Side-chain substitutions in a minibinder against a general stress protein 17M-like domain

Target, a general stress protein 17M-like domain-containing protein from Bacillaceae: MALQNHPFISADAFVMNKSDVITAVKAYLKHEGYETGSAGEIEGVDLTAANEYHTLFIAAQGNISELEDDLASGNKDDFCKQFVDLLSSHEKNPAKTLVLANPDTPLNRKKTEKIKQALDDLRIVRFWVKEDGSIEWD

Starting minibinder, 68 residues: SPSGFNYLTRREKRVIVRNLLREFRHLARTDPGNAGRYAREVRALQEEGIELTDEELLEFARIVVEAQ

The site is mostly helical. One target helix presents F79, C80, F83, V84 and L87, bordered by polar residues including D85, S88 and E91. A second helical stretch contributes K114, I115, A118, D121 and L122, and a loop supplies E43. The binder's second helix lies along the edge running from V84 to E91, while its third helix spans both helical stretches. All structures and binding effects described here are computed rather than measured, and may be mistaken. Each mutant is compared with the reference, the best design up to that point, which is initially the starting sequence. Substitutions always refer to the binder.

The first mutant carries Q46→E in the second helix, where the glutamine grazes target C80, K81 and V84. The substitution is predicted to weaken binding. Glutamate makes the same faint contacts and forms no salt bridge with K81, so it probably brings a charge to a partly nonpolar patch without compensation.

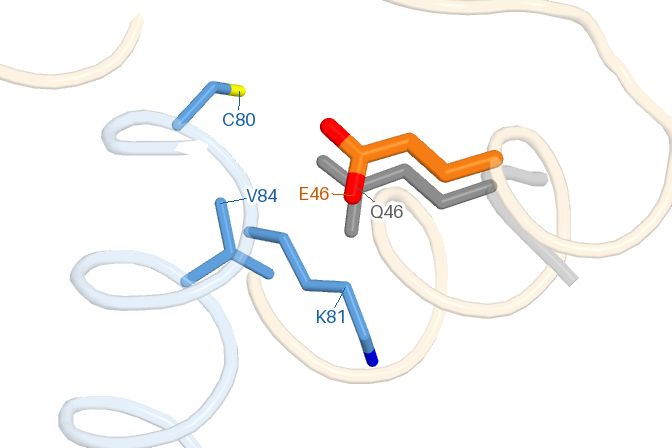
Q46→E beside target C80, K81 and V84, with the old side chain in gray, the new one in orange and target residues in blue, as in all close-ups. These views use one predicted model apiece and draw its polar contacts as dashes; the text counts only contacts that most of the models share.

A61→L alters a third-helix alanine that rests against target F83 and I115. The modelled interface deteriorates severely, and the mutant cannot be placed on the target with confidence. Although leucine suits nonpolar neighbors chemically, there is probably too little room for it where the helix approaches so closely.

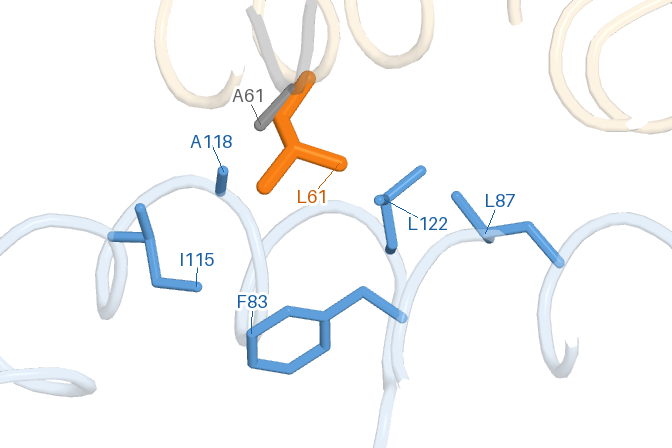
A61→L with target F83, L87, I115, A118 and L122.

In the second helix, A39 sits against target L87 and S88. A39→E is predicted to destabilize the complex greatly. No reliable binding arrangement emerges. The longer side chain may not fit where a methyl group did, and its charge could be a further burden near target L87 and E91.

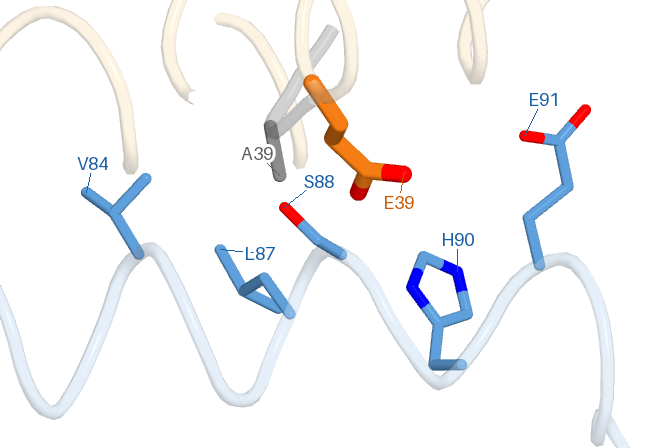
A39→E with target V84, L87, S88, H90 and E91.

N34→K changes a loop residue that has no persistent contact with the target. Weaker binding is predicted. The lysine just reaches target E91 but forms no salt bridge, and this slight contact does not explain the loss.

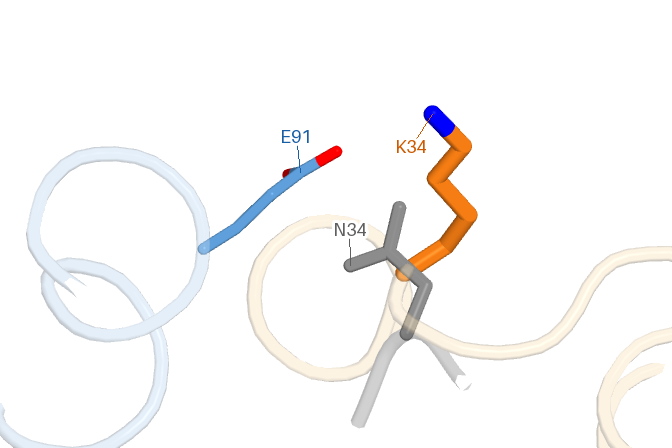
N34→K and target E91.

Near the end of the third helix, V65 lies against target A118, D121 and L122. With V65→I, the modelled interface deteriorates sharply and the binder's position becomes uncertain. Isoleucine adds only a methylene group, which suggests that this spot depends on a close match of shape.

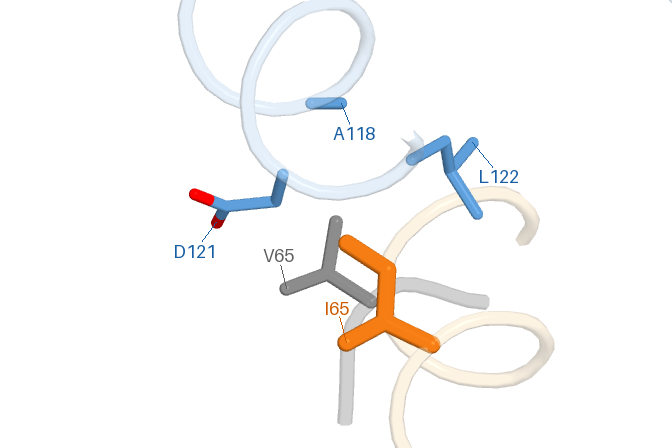
V65→I with target A118, D121 and L122.

A61→V returns to the alanine facing target F83 and I115. This substitution is predicted to destabilize the complex, though less than leucine does. Again there is no dependable model of the bound state. The milder penalty is consistent with a limit on size, and valine's lower helix propensity may also contribute.

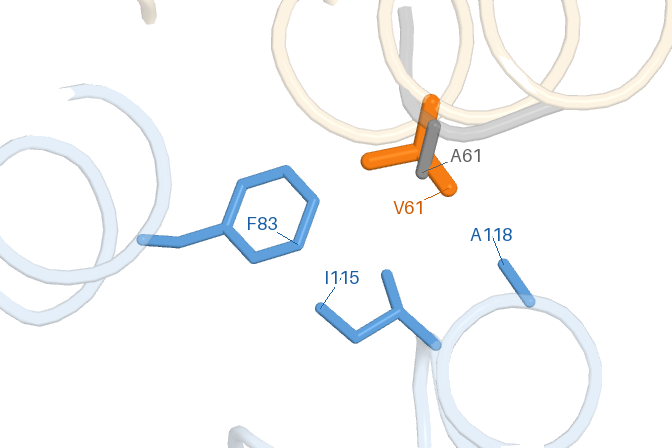
A61→V with target F83, I115 and A118.

L57, early in the third helix, nestles against target F79, C80 and F83. L57→Y is predicted to weaken binding substantially, and the mutant has no well-defined placement. A rigid ring with a polar hydroxyl probably cannot follow this nonpolar surface as leucine does, despite the aromatic residues nearby.

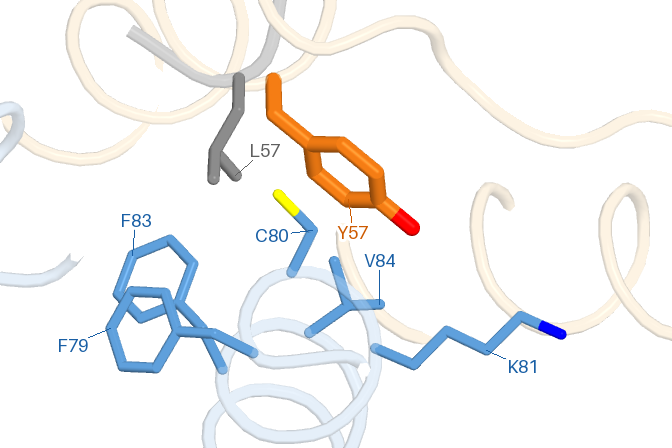
L57→Y with target F79, C80, K81, F83 and V84.

A39→M puts a flexible, nonpolar side chain in place of the alanine that meets target L87 and S88. The modelled interface deteriorates markedly, leaving the docking uncertain. Since neutral methionine and charged glutamate both carry large penalties, bulk is the likelier common cause.

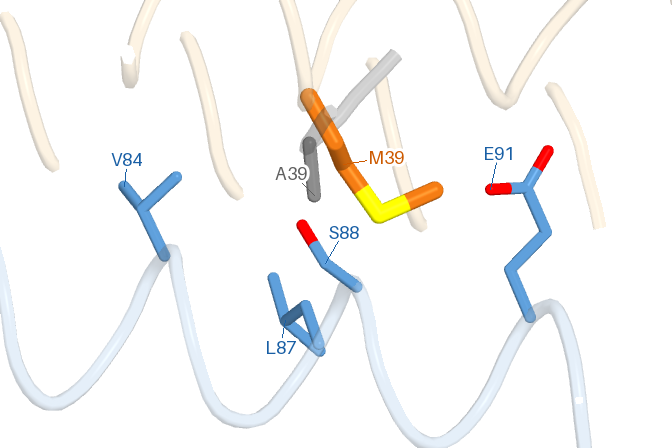
A39→M with target V84, L87, S88 and E91.

V65→M replaces the valine contacting target A118, D121 and L122 with a longer, unbranched residue. A large loss of binding strength is predicted, and no trustworthy complex results. Flexibility evidently does not make up for departing from valine's compact shape.

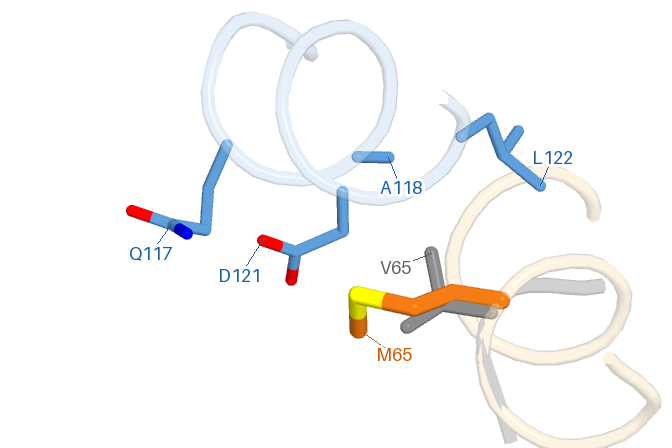
V65→M with target Q117, A118, D121 and L122.

Binder R43, in the second helix, lies against target E43 and D85 and forms salt bridges with both. R43→Y is predicted to destabilize the complex severely. The mutant's binding mode is unresolved, but tyrosine cannot pair with carboxylates as arginine does, so lost charge complementarity is a plausible explanation.

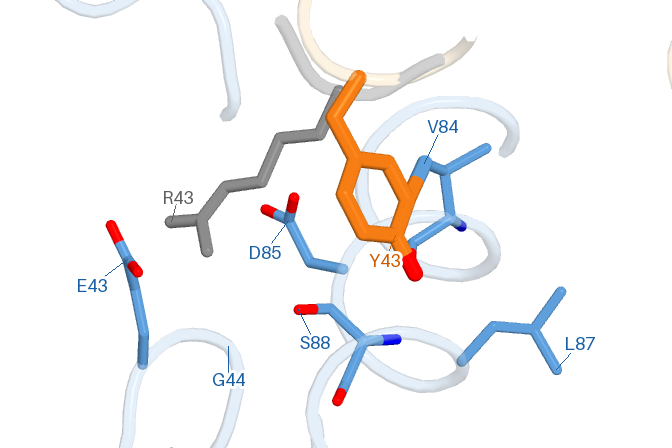
Binder R43→Y with target E43, G44, V84, D85, L87 and S88.

V65→N introduces an amide where valine meets target A118, D121 and L122. Here the modelled interface deteriorates greatly, with no convincing bound arrangement. Asparagine is close to valine in size but is polar and differently shaped. Taken with isoleucine and methionine, it suggests that the position needs both compactness and nonpolar character.

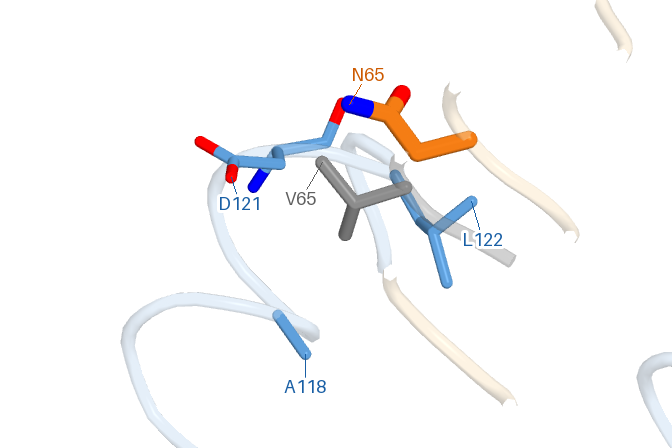
V65→N with target A118, D121 and L122.

A61→W places an indole ring at the alanine's contact with target F83 and I115. It is predicted to weaken binding drastically, and the model settles on no credible placement. As with valine and leucine, the added volume probably keeps the third helix from seating.

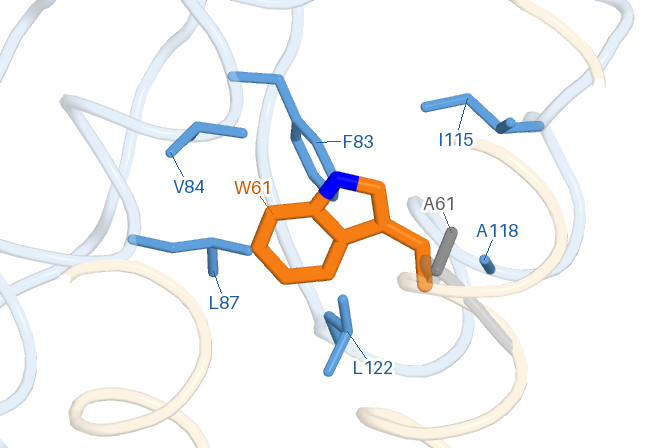
A61→W, laid onto the pose of the reference, with target F83, V84, L87, I115, A118 and L122.

E51→D shortens an acidic residue in the loop between the second and third helices, where the glutamate makes no lasting target contact. The substitution is predicted to stabilize the complex greatly, and this mutant becomes the reference. Aspartate only brushes target C80, while neighboring binder L52 loses its packing against that cysteine in this model. These contacts do not account for the gain; an effect on loop conformation is possible but unproven.

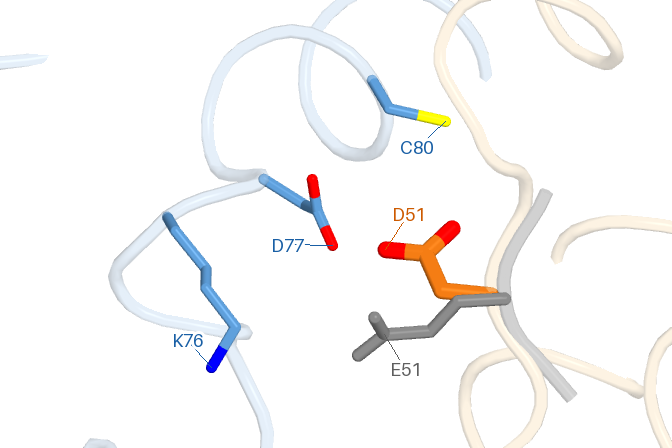
E51→D with target K76, D77 and C80.

On the D51 background, L58→W enlarges a third-helix leucine that touches target I115. The modelled interface deteriorates considerably. Tryptophan packs against target K114 and I115 and donates a hydrogen bond to the K114 backbone, but binder D54 loses its salt bridge with K114 and binder Q68 loses contact with target L122. The large ring may shift the helix, gaining local contacts at the expense of those at either end.

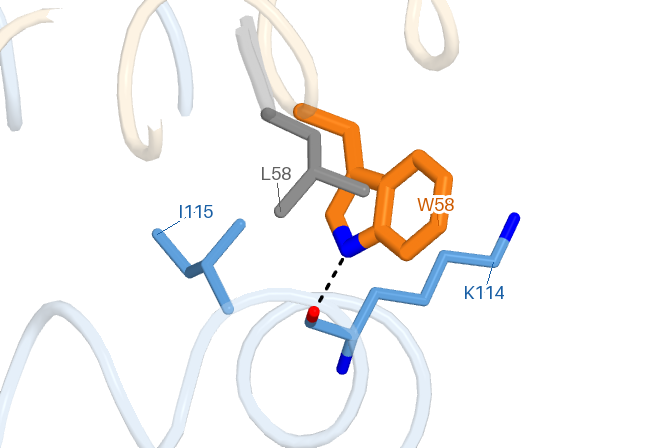
L58→W with target K114 and I115.

In the reference, binder R40 rests on target S88 and forms a salt bridge with target E91. R40→K leaves predicted binding essentially unchanged and is not carried forward. Lysine preserves both interactions, although it also comes near the like charge of target K92. The positive charge appears to matter more than the group that carries it.

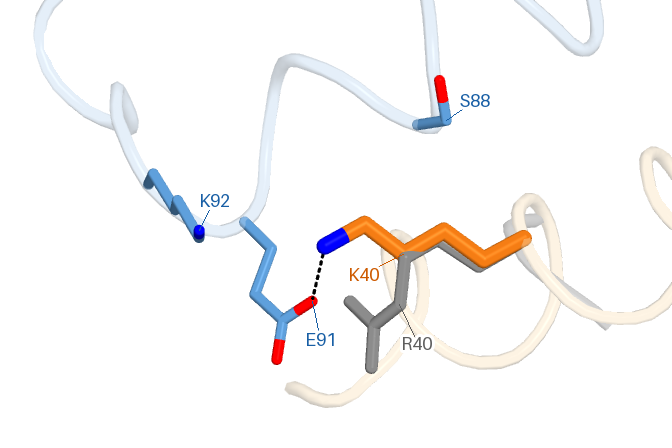
R40→K with target S88, E91 and K92.

F60→D exchanges a third-helix phenylalanine, which lies against target F83, for a small acid. The complex is predicted to be strongly destabilized, and the binder has no reliable placement. The substitution removes an aromatic contact and would put a carboxylate against a nonpolar surface, and either could be costly.

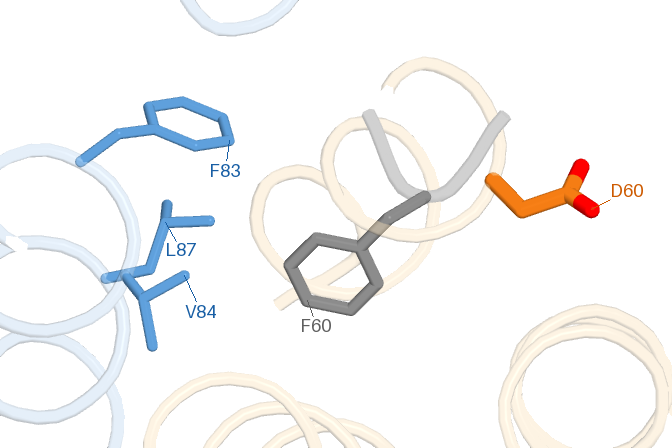
F60→D, laid onto the pose of the reference, with target F83, V84 and L87.

V64→A trims a third-helix residue that contacts target L87 and L122. This is predicted to strengthen binding, and the new reference carries both D51 and A64. Alanine keeps the contact with L122 but gives up L87. Elsewhere, binder R37 now packs against target E91 and binder Q68 hydrogen-bonds to the backbone of target D121, while binder D54 loses packing against target K114. The smaller, helix-favoring residue may let the binder settle into a better position.

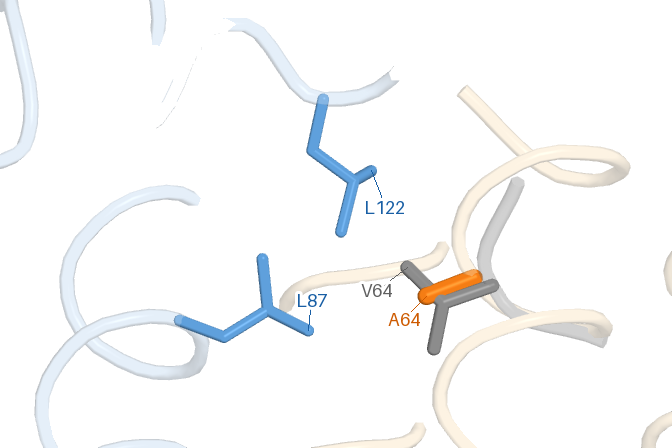
V64→A with target L87 and L122.

Q46→M changes the second-helix glutamine, which in the current reference packs against target V84. The modelled interface improves, and M46 joins D51 and A64 in the reference. Methionine extends the packing to target C80 and K81 while retaining V84. Together with the glutamate result, this suggests that the patch prefers a nonpolar side chain, which can lie along the cysteine, the valine and the aliphatic part of the lysine.

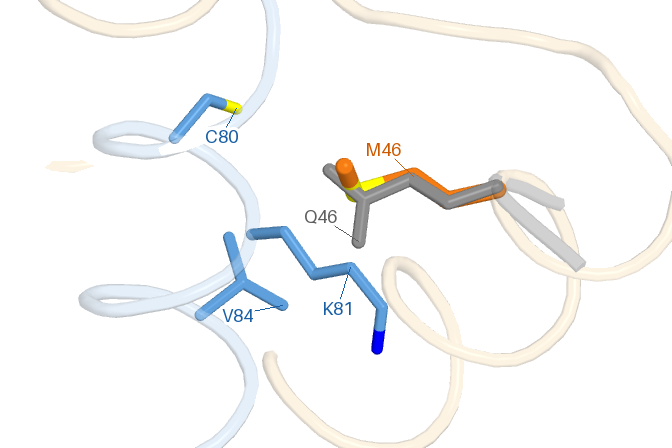
Q46→M with target C80, K81 and V84.

L52→V shortens the loop leucine, which in this reference lies against target C80. Much weaker binding is predicted, and the bound arrangement is no longer well defined. Valine may fail to reach the cysteine, or its branching near the backbone may disturb the loop.

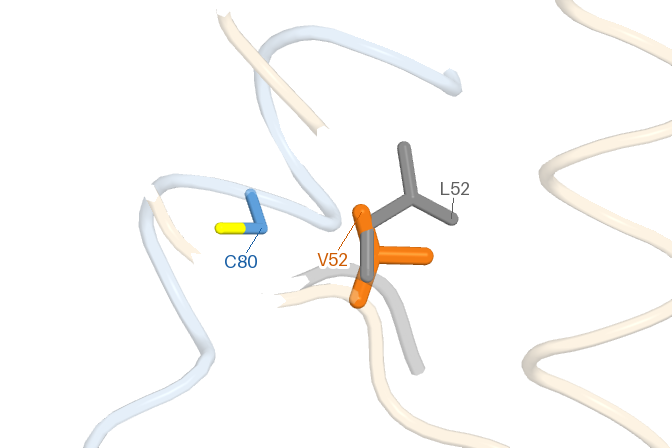
L52→V and target C80.

The best design overall combines Q46→M, E51→D and V64→A. It is predicted to bind much more strongly than the starting design, and its interface is modelled with confidence.

Final sequence: SPSGFNYLTRREKRVIVRNLLREFRHLARTDPGNAGRYAREVRALMEEGIDLTDEELLEFARIAVEAQ

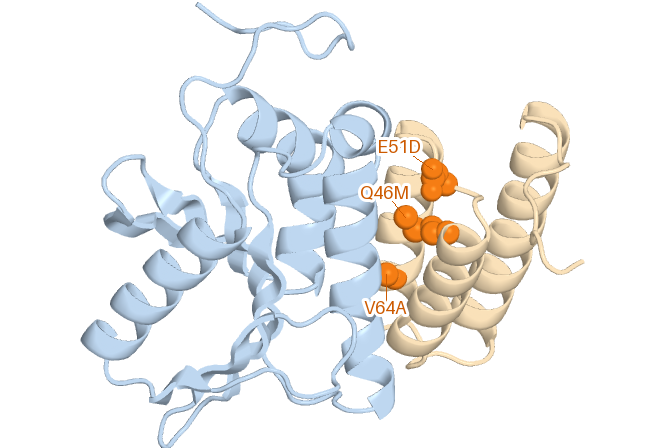
The final complex, with the target in pale blue, the binder in pale orange and side chains that differ from the start as orange spheres.

The predictions favor a binder that covers the target's nonpolar surface with closely fitted side chains. Binder L57 and F60 carry the contact around target F83, with L52 on target C80, L58 on target I115 and compact V65 against target A118, D121 and L122. Alanine is preferred at binder positions 39, 61 and 64, where the helices appear to run close to the target. Position 46 benefits from a flexible nonpolar residue over target C80, K81 and V84.

At the edges, the models favor arginine at binder position 43 facing target E43 and D85, and either arginine or lysine at position 40 facing target E91, with binder D54 paired to target K114. Aspartate is preferred to glutamate at binder position 51 for reasons that remain unclear, especially as it lies near the like charge of target D77 in the final model. The predictions argue against added bulk at positions 39, 57, 58, 61 and 65, acidic or amide groups on the nonpolar contacts, shortening L52, removing the charge at position 43 and introducing lysine at position 34.